# Substitutions in a nanobody directed at a DUF4332 domain-containing protein

The target, a DUF4332 domain-containing protein from an unclassified Methanobacterium: MSRNKKEPIDKLNNIGIKNTLHLFNRVKTPDDRNEVASETGLSNDEIMRLTKFCDLSRVKWMGPIFARLFLESKADTVEKLSESNPEILYEKLVEINNSKGYTKAKFVENDVRLCVNIAKMVPNVIKY

The starting binder, a nanobody (VHH): QVQLVESGGGVVQTGDSLMLSCTVSGHISSDSIMGWFRQTPRKQREFVAAINRSDDKTIYGNSVKGRFTVSRDNAKNMVYLRMNSLKPEDTAVYFCAVLDYSESYSEYYNPELYWGQGTQVTVSS

Structure prediction before any mutation:
Amino acid sequence: MSRNKKEPIDKLNNIGIKNTLHLFNRVKTPDDRNEVASETGLSNDEIMRLTKFCDLSRVKWMGPIFARLFLESKADTVEKLSESNPEILYEKLVEINNSKGYTKAKFVENDVRLCVNIAKMVPNVIKY
Amino acid sequence: QVQLVESGGGVVQTGDSLMLSCTVSGHISSDSIMGWFRQTPRKQREFVAAINRSDDKTIYGNSVKGRFTVSRDNAKNMVYLRMNSLKPEDTAVYFCAVLDYSESYSEYYNPELYWGQGTQVTVSS
């Protein structure tokens, strides 16, 4: 369990944001995000990280762990992911996972290539 | 509420062609992505092909590119997979899948992922 996620989760719960769907609906625009920051006391950086996680979670076809890996890379939005070079991104994700241990599951370049290609098809609805 | 039913599987010979069909019942949005995956008992589910419901954009897995064609018929709410030049390595259970971005189904911008039950394709050498 993430030691750093409990306090933000409690603050979001206090204003009725109890899951990623609730959060997604509250963070679509900069004004939306400013409002959530004001209501929760979370920093703009914390809200931005949560926004990107919700965005990336819409690329569901390869399972949930890839949203976490992408969030730690430069491909941290659906738009950036869709524009990424899969070979280069794959190498970077292997480095990140070796360093941080987000998953023991093996993944290959074609898994990343699928995510990049699916991201090109996902509706681009978060305004950053 | 959304259900996917595959048909068209069977036993064929190396080099044959086969067309799989998937009927989507229930409402899905024009933004939906429809596709095909396949699985053998010992391996991860492999991506085969996908198509947008709203335009001509298609994606193919590297192992099937040039041999398989994904298409759709929105009026019949169907997605198809035409498989040419079949090989024993294509033997698998083939699954239809839909990633639905429906505004009326769920809270806006939270897509749902639906899977069919699969249809067996067996390619004899």
């Amino acid at each position: 369990m993430s030691r750093n996620k409990k306090e933000p989760i409690d603050k979001l719960n206090n204003i009725g944001i109890k899951n990623t769907l609730h959060l997604f609906n509250r963070v679509k625009t900069p004004d939306d995000r400013n409002e959530v920051a004001s209501e929760t006391g979370l920093s703009n950086d914390e809200i931005m990280r949560l926004t990107k996680f919700c965005d990336l979670s819409r690329v569901k076809w390869m399972g949930p762990i890839f949203a976490r890996l992408f969030l730690e890379s430069k491909a941290d939005t659906v738009e950036k992911l869709s524009e990424s070079n899969p070979e280069i991104l794959y190498e970077k994700l292997v480095e990140i996972n070796n360093s941080k241990g987000y998953t023991k599951a093996k993944f290959v370049e074609n898994d990343v290539r699928l995510c990049v290609n699916i991201a090109k098809m996902v509706p681009n609805v978060i305004k950053y | 509420q959304v259900q996917l039913v595959e048909s068209g599987g069977g036993v064929v010979q190396t080099g044959d062609s086969l067309m799989l069909s998937c009927t989507v019942s229930g409402h899905i949005s024009s933004d939906s992505i429809m596709g095909w995956f396949r699985q053998t008992p010992r391996k991860q589910r492999e991506f085969v092909a996908a198509i947008n419901r709203s335009d001509d954009k298609t994606i193919y897995g590297n192992s099937v590119k040039g041999r398989f064609t994904v298409s759709r018929d929105n009026a019949k709410n169907m997605v198809y997979l035409r498989m040419n030049s079949l090989k024993p390595e294509d033997t698998a259970v083939y699954f239809c899948a839909v990633l639905d971005y429906s505004e009326s189904y769920s809270e806006y911008y939270n897509p749902e992922l639906y899977w069919g039950q699969g249809t067996q394709v067996t390619v004899s050498s």

The modelled site centred on target Trp61, which lay in a loop and met binder framework residues Phe37 and Phe47 and CDR3 residues Leu99 and Leu113. CDR3 also reached target Arg58, Lys60 and Phe24, while CDR1 and CDR2 covered a helix and loop from target Asn117 to Pro123. Residues are numbered sequentially along each chain, not by an antibody scheme. All structures and binding effects described here were computed, and none was measured experimentally.

Trial 1. The substitutions I33E, Y109W and L113F were strongly disfavored by the calculation relative to the starting design, which remained the incumbent. Binder Ile33 had rested against target Met121, Tyr109 against target Phe24, and Leu113 against target Trp61. The variant could not be placed reliably, so its contacts were unknown. A carboxylate beside methionine or crowding by the larger rings could have been responsible.

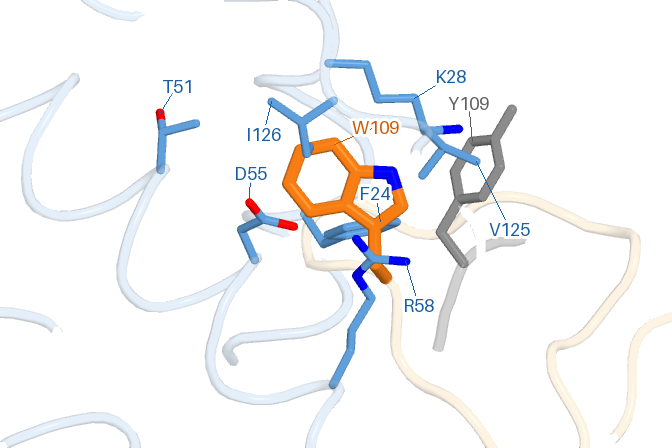
Y109W overlaid on the earlier pose near target Phe24, Arg58 and Val125, with the old side chain gray, the new one orange and target residues blue. Only one of the repeated predictions is pictured each time, with dashes for its possible hydrogen bonds; some don't hold up in repeat predictions, and the text doesn't count them.

Trial 2. Combining I59Y, L99Y and Y108L gave a strongly disfavored variant. In the incumbent, binder Ile59 lay against target Asn117, Ile118 and Met121, Leu99 met target Lys60 and Trp61, and Tyr108 grazed target Leu21 and Phe24. No dependable binding mode emerged. The new tyrosines may have been too bulky for spaces that held aliphatic side chains.

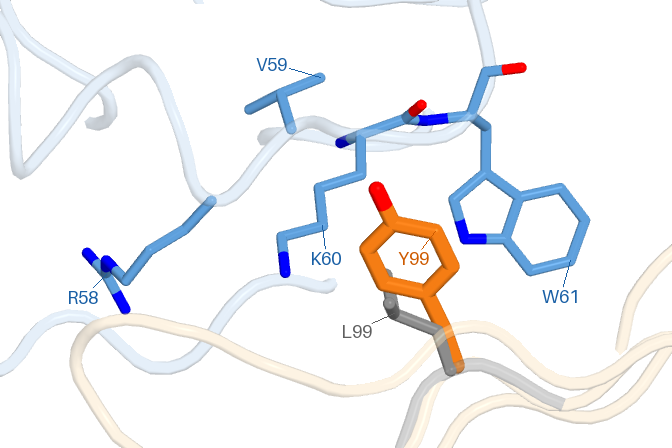
L99Y overlaid on the earlier pose, beside target Arg58, Val59, Lys60 and Trp61.

Trial 3. L99F with P111D was disfavored by the calculation. Binder Leu99 had contacted target Lys60 and Trp61, while Pro111 had lain against target Arg58 and Lys60, its backbone hydrogen-bonded to the latter. Although aspartate might seem suited to these basic residues, the variant's placement was uncertain. Nonpolar contact with their long side chains may have mattered more than charge pairing, or the phenylalanine may have fitted poorly.

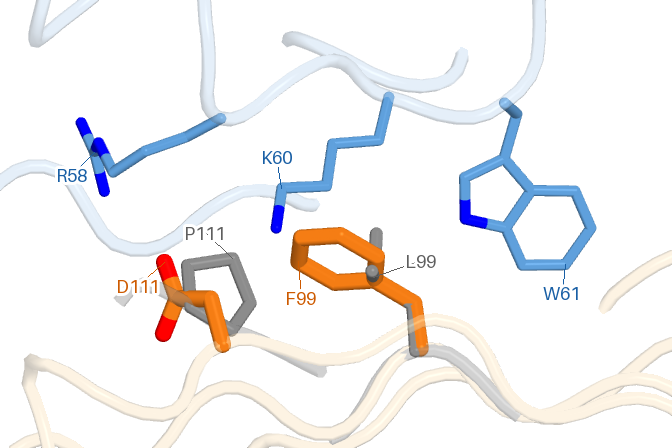
L99F and P111D overlaid on the earlier pose, with target Arg58, Lys60 and Trp61.

Trial 4. L99I, S104K and L113D were together favored, and the variant became the incumbent. Binder Ile99 kept the contacts of leucine with target Lys60 and Trp61, and Asp113 still touched target Trp61. Binder position 104 made no consistent contact as either serine or lysine. The β-branched isoleucine may have fitted better, but the unchanged contacts did not explain the gain.

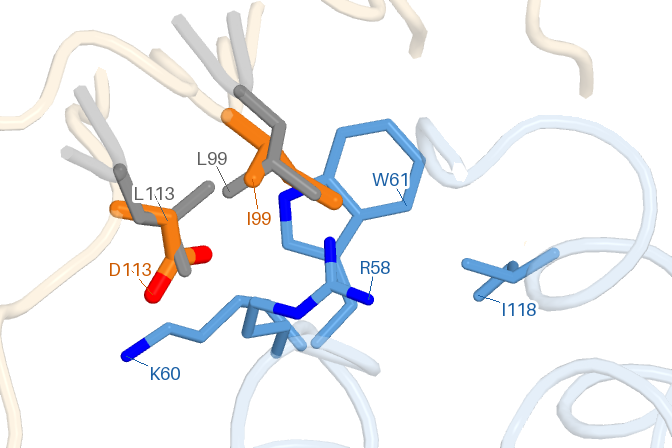
L99I and L113D with target Arg58, Lys60, Trp61 and Ile118.

Trial 5. The pair A97V and P111V was favored by the calculation and carried forward. Binder Val97 met target Trp61 as alanine had, but offered the indole more nonpolar surface. Binder Val111 lost the backbone hydrogen bond to target Lys60, yet lay against both Lys60 and Arg58, whereas the incumbent's proline reached only Lys60. Binder Tyr109 also gained contact with target Val125. Better packing plausibly outweighed the lost bond.

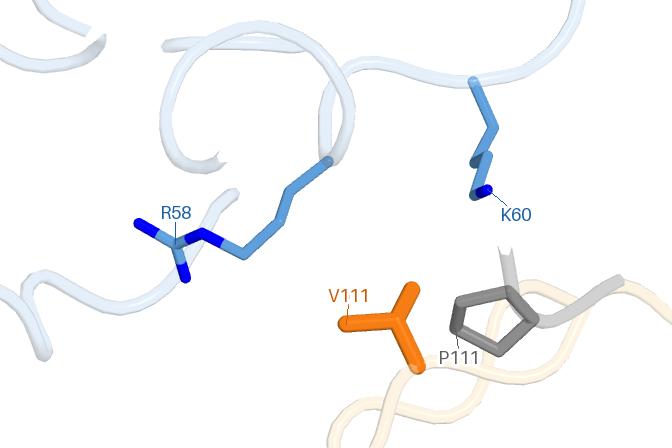
P111V beside target Arg58 and Lys60, with the old binder superimposed on the new pose.

Trial 6. E103Y and N110W yielded a favored variant, which replaced the incumbent. Binder Glu103 had made no persistent contact, whereas Tyr103 brushed target Lys28 and Val125. Binder Trp110 retained the contact of asparagine with target Leu21, and binder Asn62 gained one with target Asn110. An indole is a more hydrophobic partner for leucine than an amide, which may have helped, although neither substitution was tested alone.

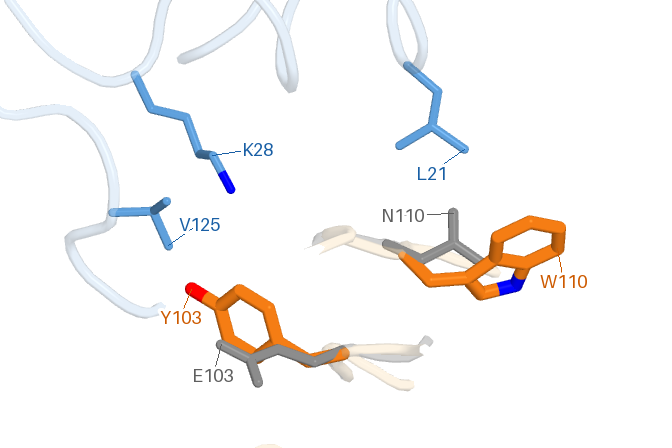
N110W and E103Y with target Leu21, Lys28 and Val125.

Trial 7. With K104D and S106D, the design was disfavored. Binder position 104 still had no lasting contact, while Asp106, unlike serine, made marginal contact with target Lys28. The contact between binder Asn62 and target Asn110 disappeared. Any attraction to the lysine was apparently too weak to offset that loss or the cost of adding negative charge to an already acidic loop.

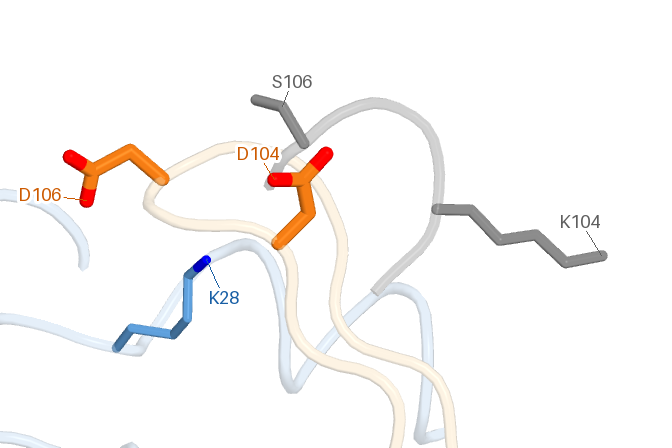
S106D and K104D with target Lys28, the old binder superimposed on the new pose.

Trial 8. A50N and Y108L were heavily disfavored by the calculation. Binder Ala50 had adjoined target Trp61, and Tyr108 had rested on target Leu21 and Asn25. The variant had no trustworthy modelled orientation. A larger, polar amide may have disturbed the enclosure of Trp61, or leucine may have covered the target helix less well than the tyrosine ring.

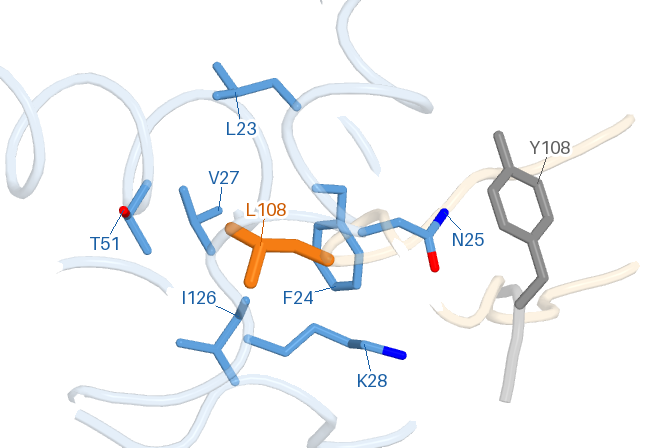
Y108L overlaid on the earlier pose, near target Phe24, Asn25 and Lys28.

Trial 9. The substitutions N52V and E107L were disfavored. Binder Val52 preserved the contact of asparagine with target Met121. The backbone hydrogen bond from binder Glu107 to target Lys28 was lost, however, and Leu107 only skimmed target Asn25 and Lys28. Binder Ile59 also lost contact with target Ile118. Because leucine has the same backbone groups as glutamate, the missing bond suggested a shift of the loop.

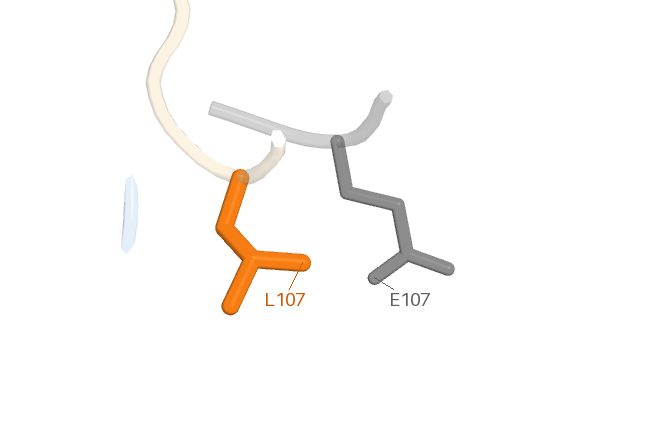
E107L, with no target residue near enough to be drawn.

Trial 10. I33K paired with Y108F was strongly disfavored. Binder Ile33 had bridged target Trp61 and Met121, and Tyr108 had contacted target Leu21 and Asn25. The new contacts could not be assigned with confidence. Placing a charge between hydrophobic residues seemed a likelier cause than removing a hydroxyl, in keeping with the glutamate variant of trial 1, but neither trial isolated position 33.

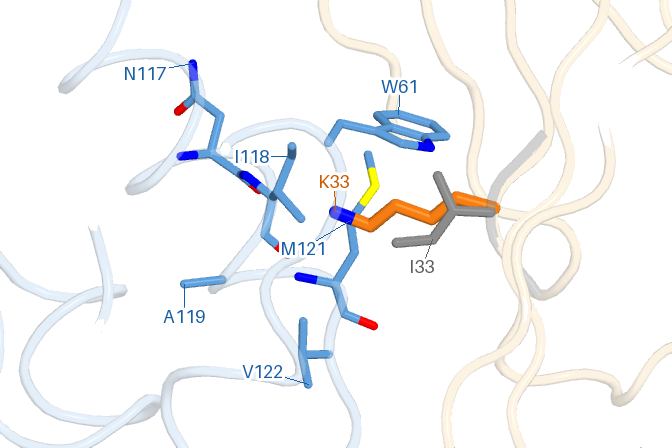
I33K overlaid on the earlier pose, near target Trp61, Ile118 and Met121.

Trial 11. For V97M with Y103V, the calculation strongly disfavored the change. Binder Met97 still met target Trp61, and binder Trp115 newly reached it, but Ile33 and Ala50 no longer did. Binder Val103 lacked the light contacts of tyrosine with target Lys28 and Val125, and Tyr109 lost a hydrogen bond to target Arg58. Methionine may have been too long for a space that accommodated alanine and valine.

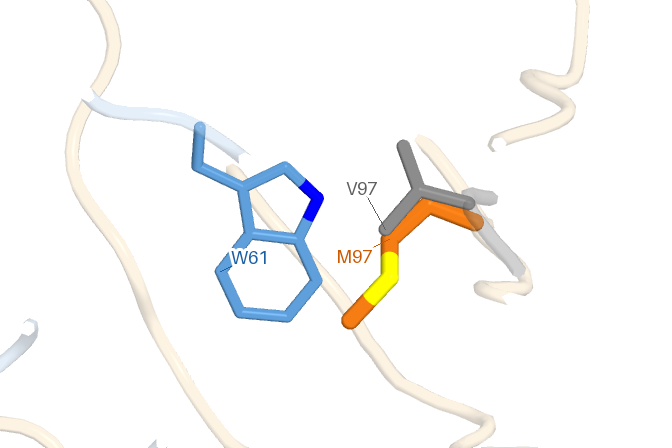
V97M beside target Trp61.

Trial 12. Y101M and Y109N were disfavored by a wide margin. Binder Met101 kept contact with target Val122 but lost Pro123 and the hydrogen bond to the Arg58 backbone. Binder Tyr109 had contacted target Phe24, Arg58 and Val125 and hydrogen-bonded to Asn25 and Arg58; Asn109 instead bonded only to target Lys60. Binder Tyr103 took up contacts with target Phe24 and Arg58, including a hydrogen bond to the latter, while binder Asn62 and Tyr108 lost target Asn110 and Asn25, respectively. The rearrangement apparently could not replace the combined packing and hydrogen bonding of the original tyrosines.

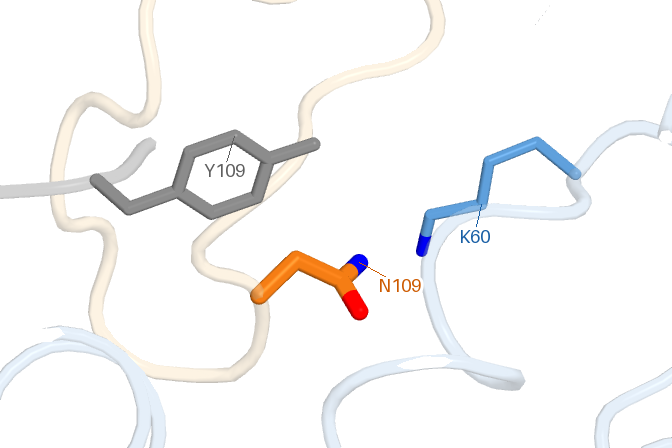
Y109N beside target Lys60, with the old binder superimposed on the new pose.

Trial 13. I99K and Y108H produced a strongly disfavored design. Binder Ile99 had lain against target Lys60 and Trp61, and Tyr108 against target Leu21 and Asn25, but the variant's interface was too uncertain to interpret. The new lysine may have been repelled by target Lys60, and histidine offered a smaller, more polar ring than tyrosine.

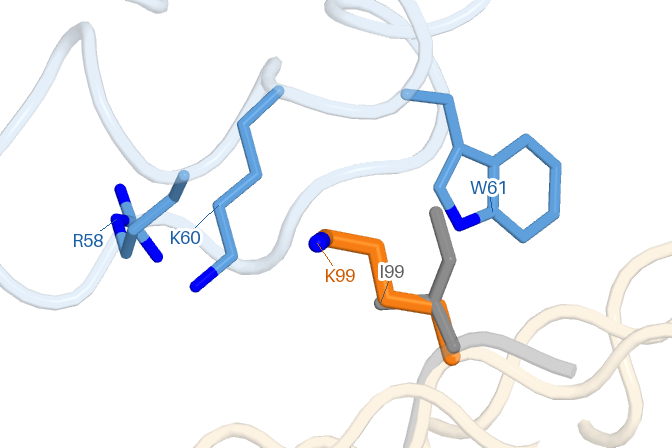
I99K with target Arg58, Lys60 and Trp61.

Trial 14. Together, I59T, I99D and Y108L were heavily disfavored by the calculation. They replaced the binder side chains facing target Asn117, Ile118 and Met121, target Lys60 and Trp61, and target Leu21 and Asn25, respectively. No reliable complex was obtained, possibly because hydrophobic or aromatic surface was removed across the site at once.

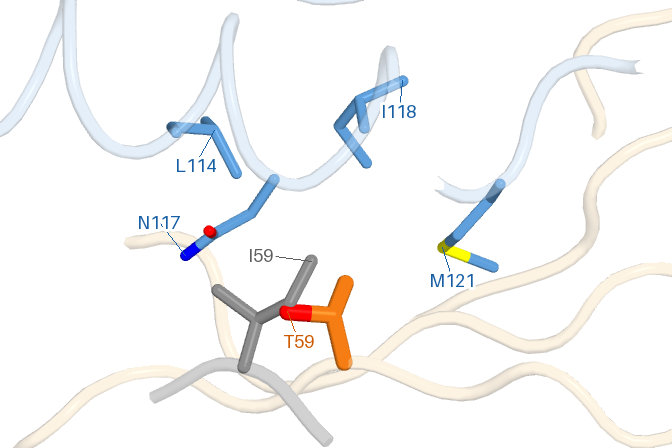
I59T with target Leu114, Asn117, Ile118 and Met121.

Trial 15. I99E, W110D and the reversion V111P were strongly disfavored. Binder Ile99 had contacted target Lys60 and Trp61, Trp110 had covered target Leu21, and Val111 had met target Arg58. The variant's position on the target was unresolved. Proline had been accommodated in earlier designs, so the carboxylates introduced at nonpolar contacts were the more probable cause.

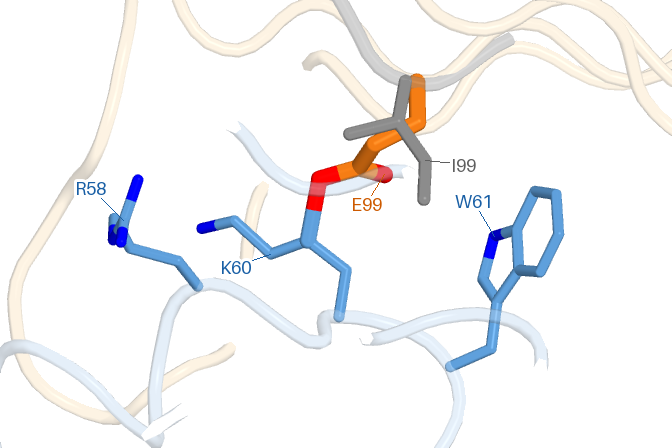
I99E with target Arg58, Lys60 and Trp61.

The best design overall was that of trial 6: QVQLVESGGGVVQTGDSLMLSCTVSGHISSDSIMGWFRQTPRKQREFVAAINRSDDKTIYGNSVKGRFTVSRDNAKNMVYLRMNSLKPEDTAVYFCVVIDYSYKYSEYYWVEDYWGQGTQVTVSS

It carried A97V, L99I, E103Y, S104K, N110W, P111V and L113D. The calculation strongly favored it over the starting design, and its interface was predicted with moderate confidence.

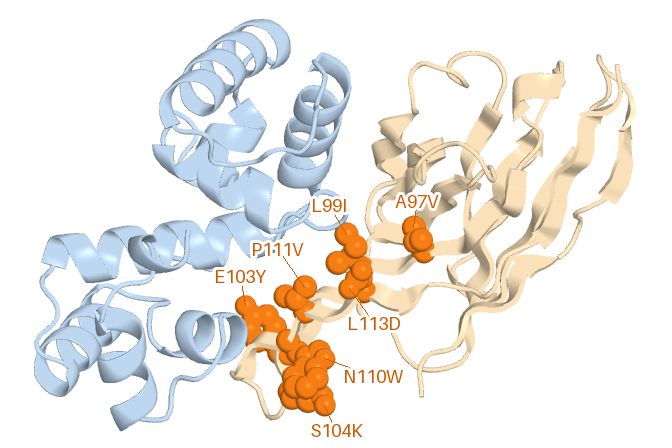
The whole final complex, with the target pale blue, the binder pale orange and the side chains that differ from the start as orange spheres.

The predictions favored a binder that enclosed target Trp61 in closely fitted nonpolar side chains: aromatic Phe37 and Phe47, small Ala50, and branched Ile33, Val97 and Ile99. Around this core, they favored aliphatic binder Ile59 against target Ile118 and Met121, Val111 against target Arg58, and aromatic Tyr108 and Trp110 over target Leu21. Binder Tyr101 and Tyr109 supplied both ring contacts and hydrogen bonds to target Arg58, and the Glu107 backbone bonded to target Lys28. Because substitutions were always made in groups, these individual preferences remained inferences. On that basis, the predictions favored avoiding charge at binder positions 33 and 99, long or aromatic replacements at 97 and 99, and loss of the tyrosines at 101, 108 and 109. Despite the basic residues of the site, variants with acidic side chains at binder positions 99, 106 or 111 were all disfavored, and nonpolar fit appeared the better guide to predicted binding.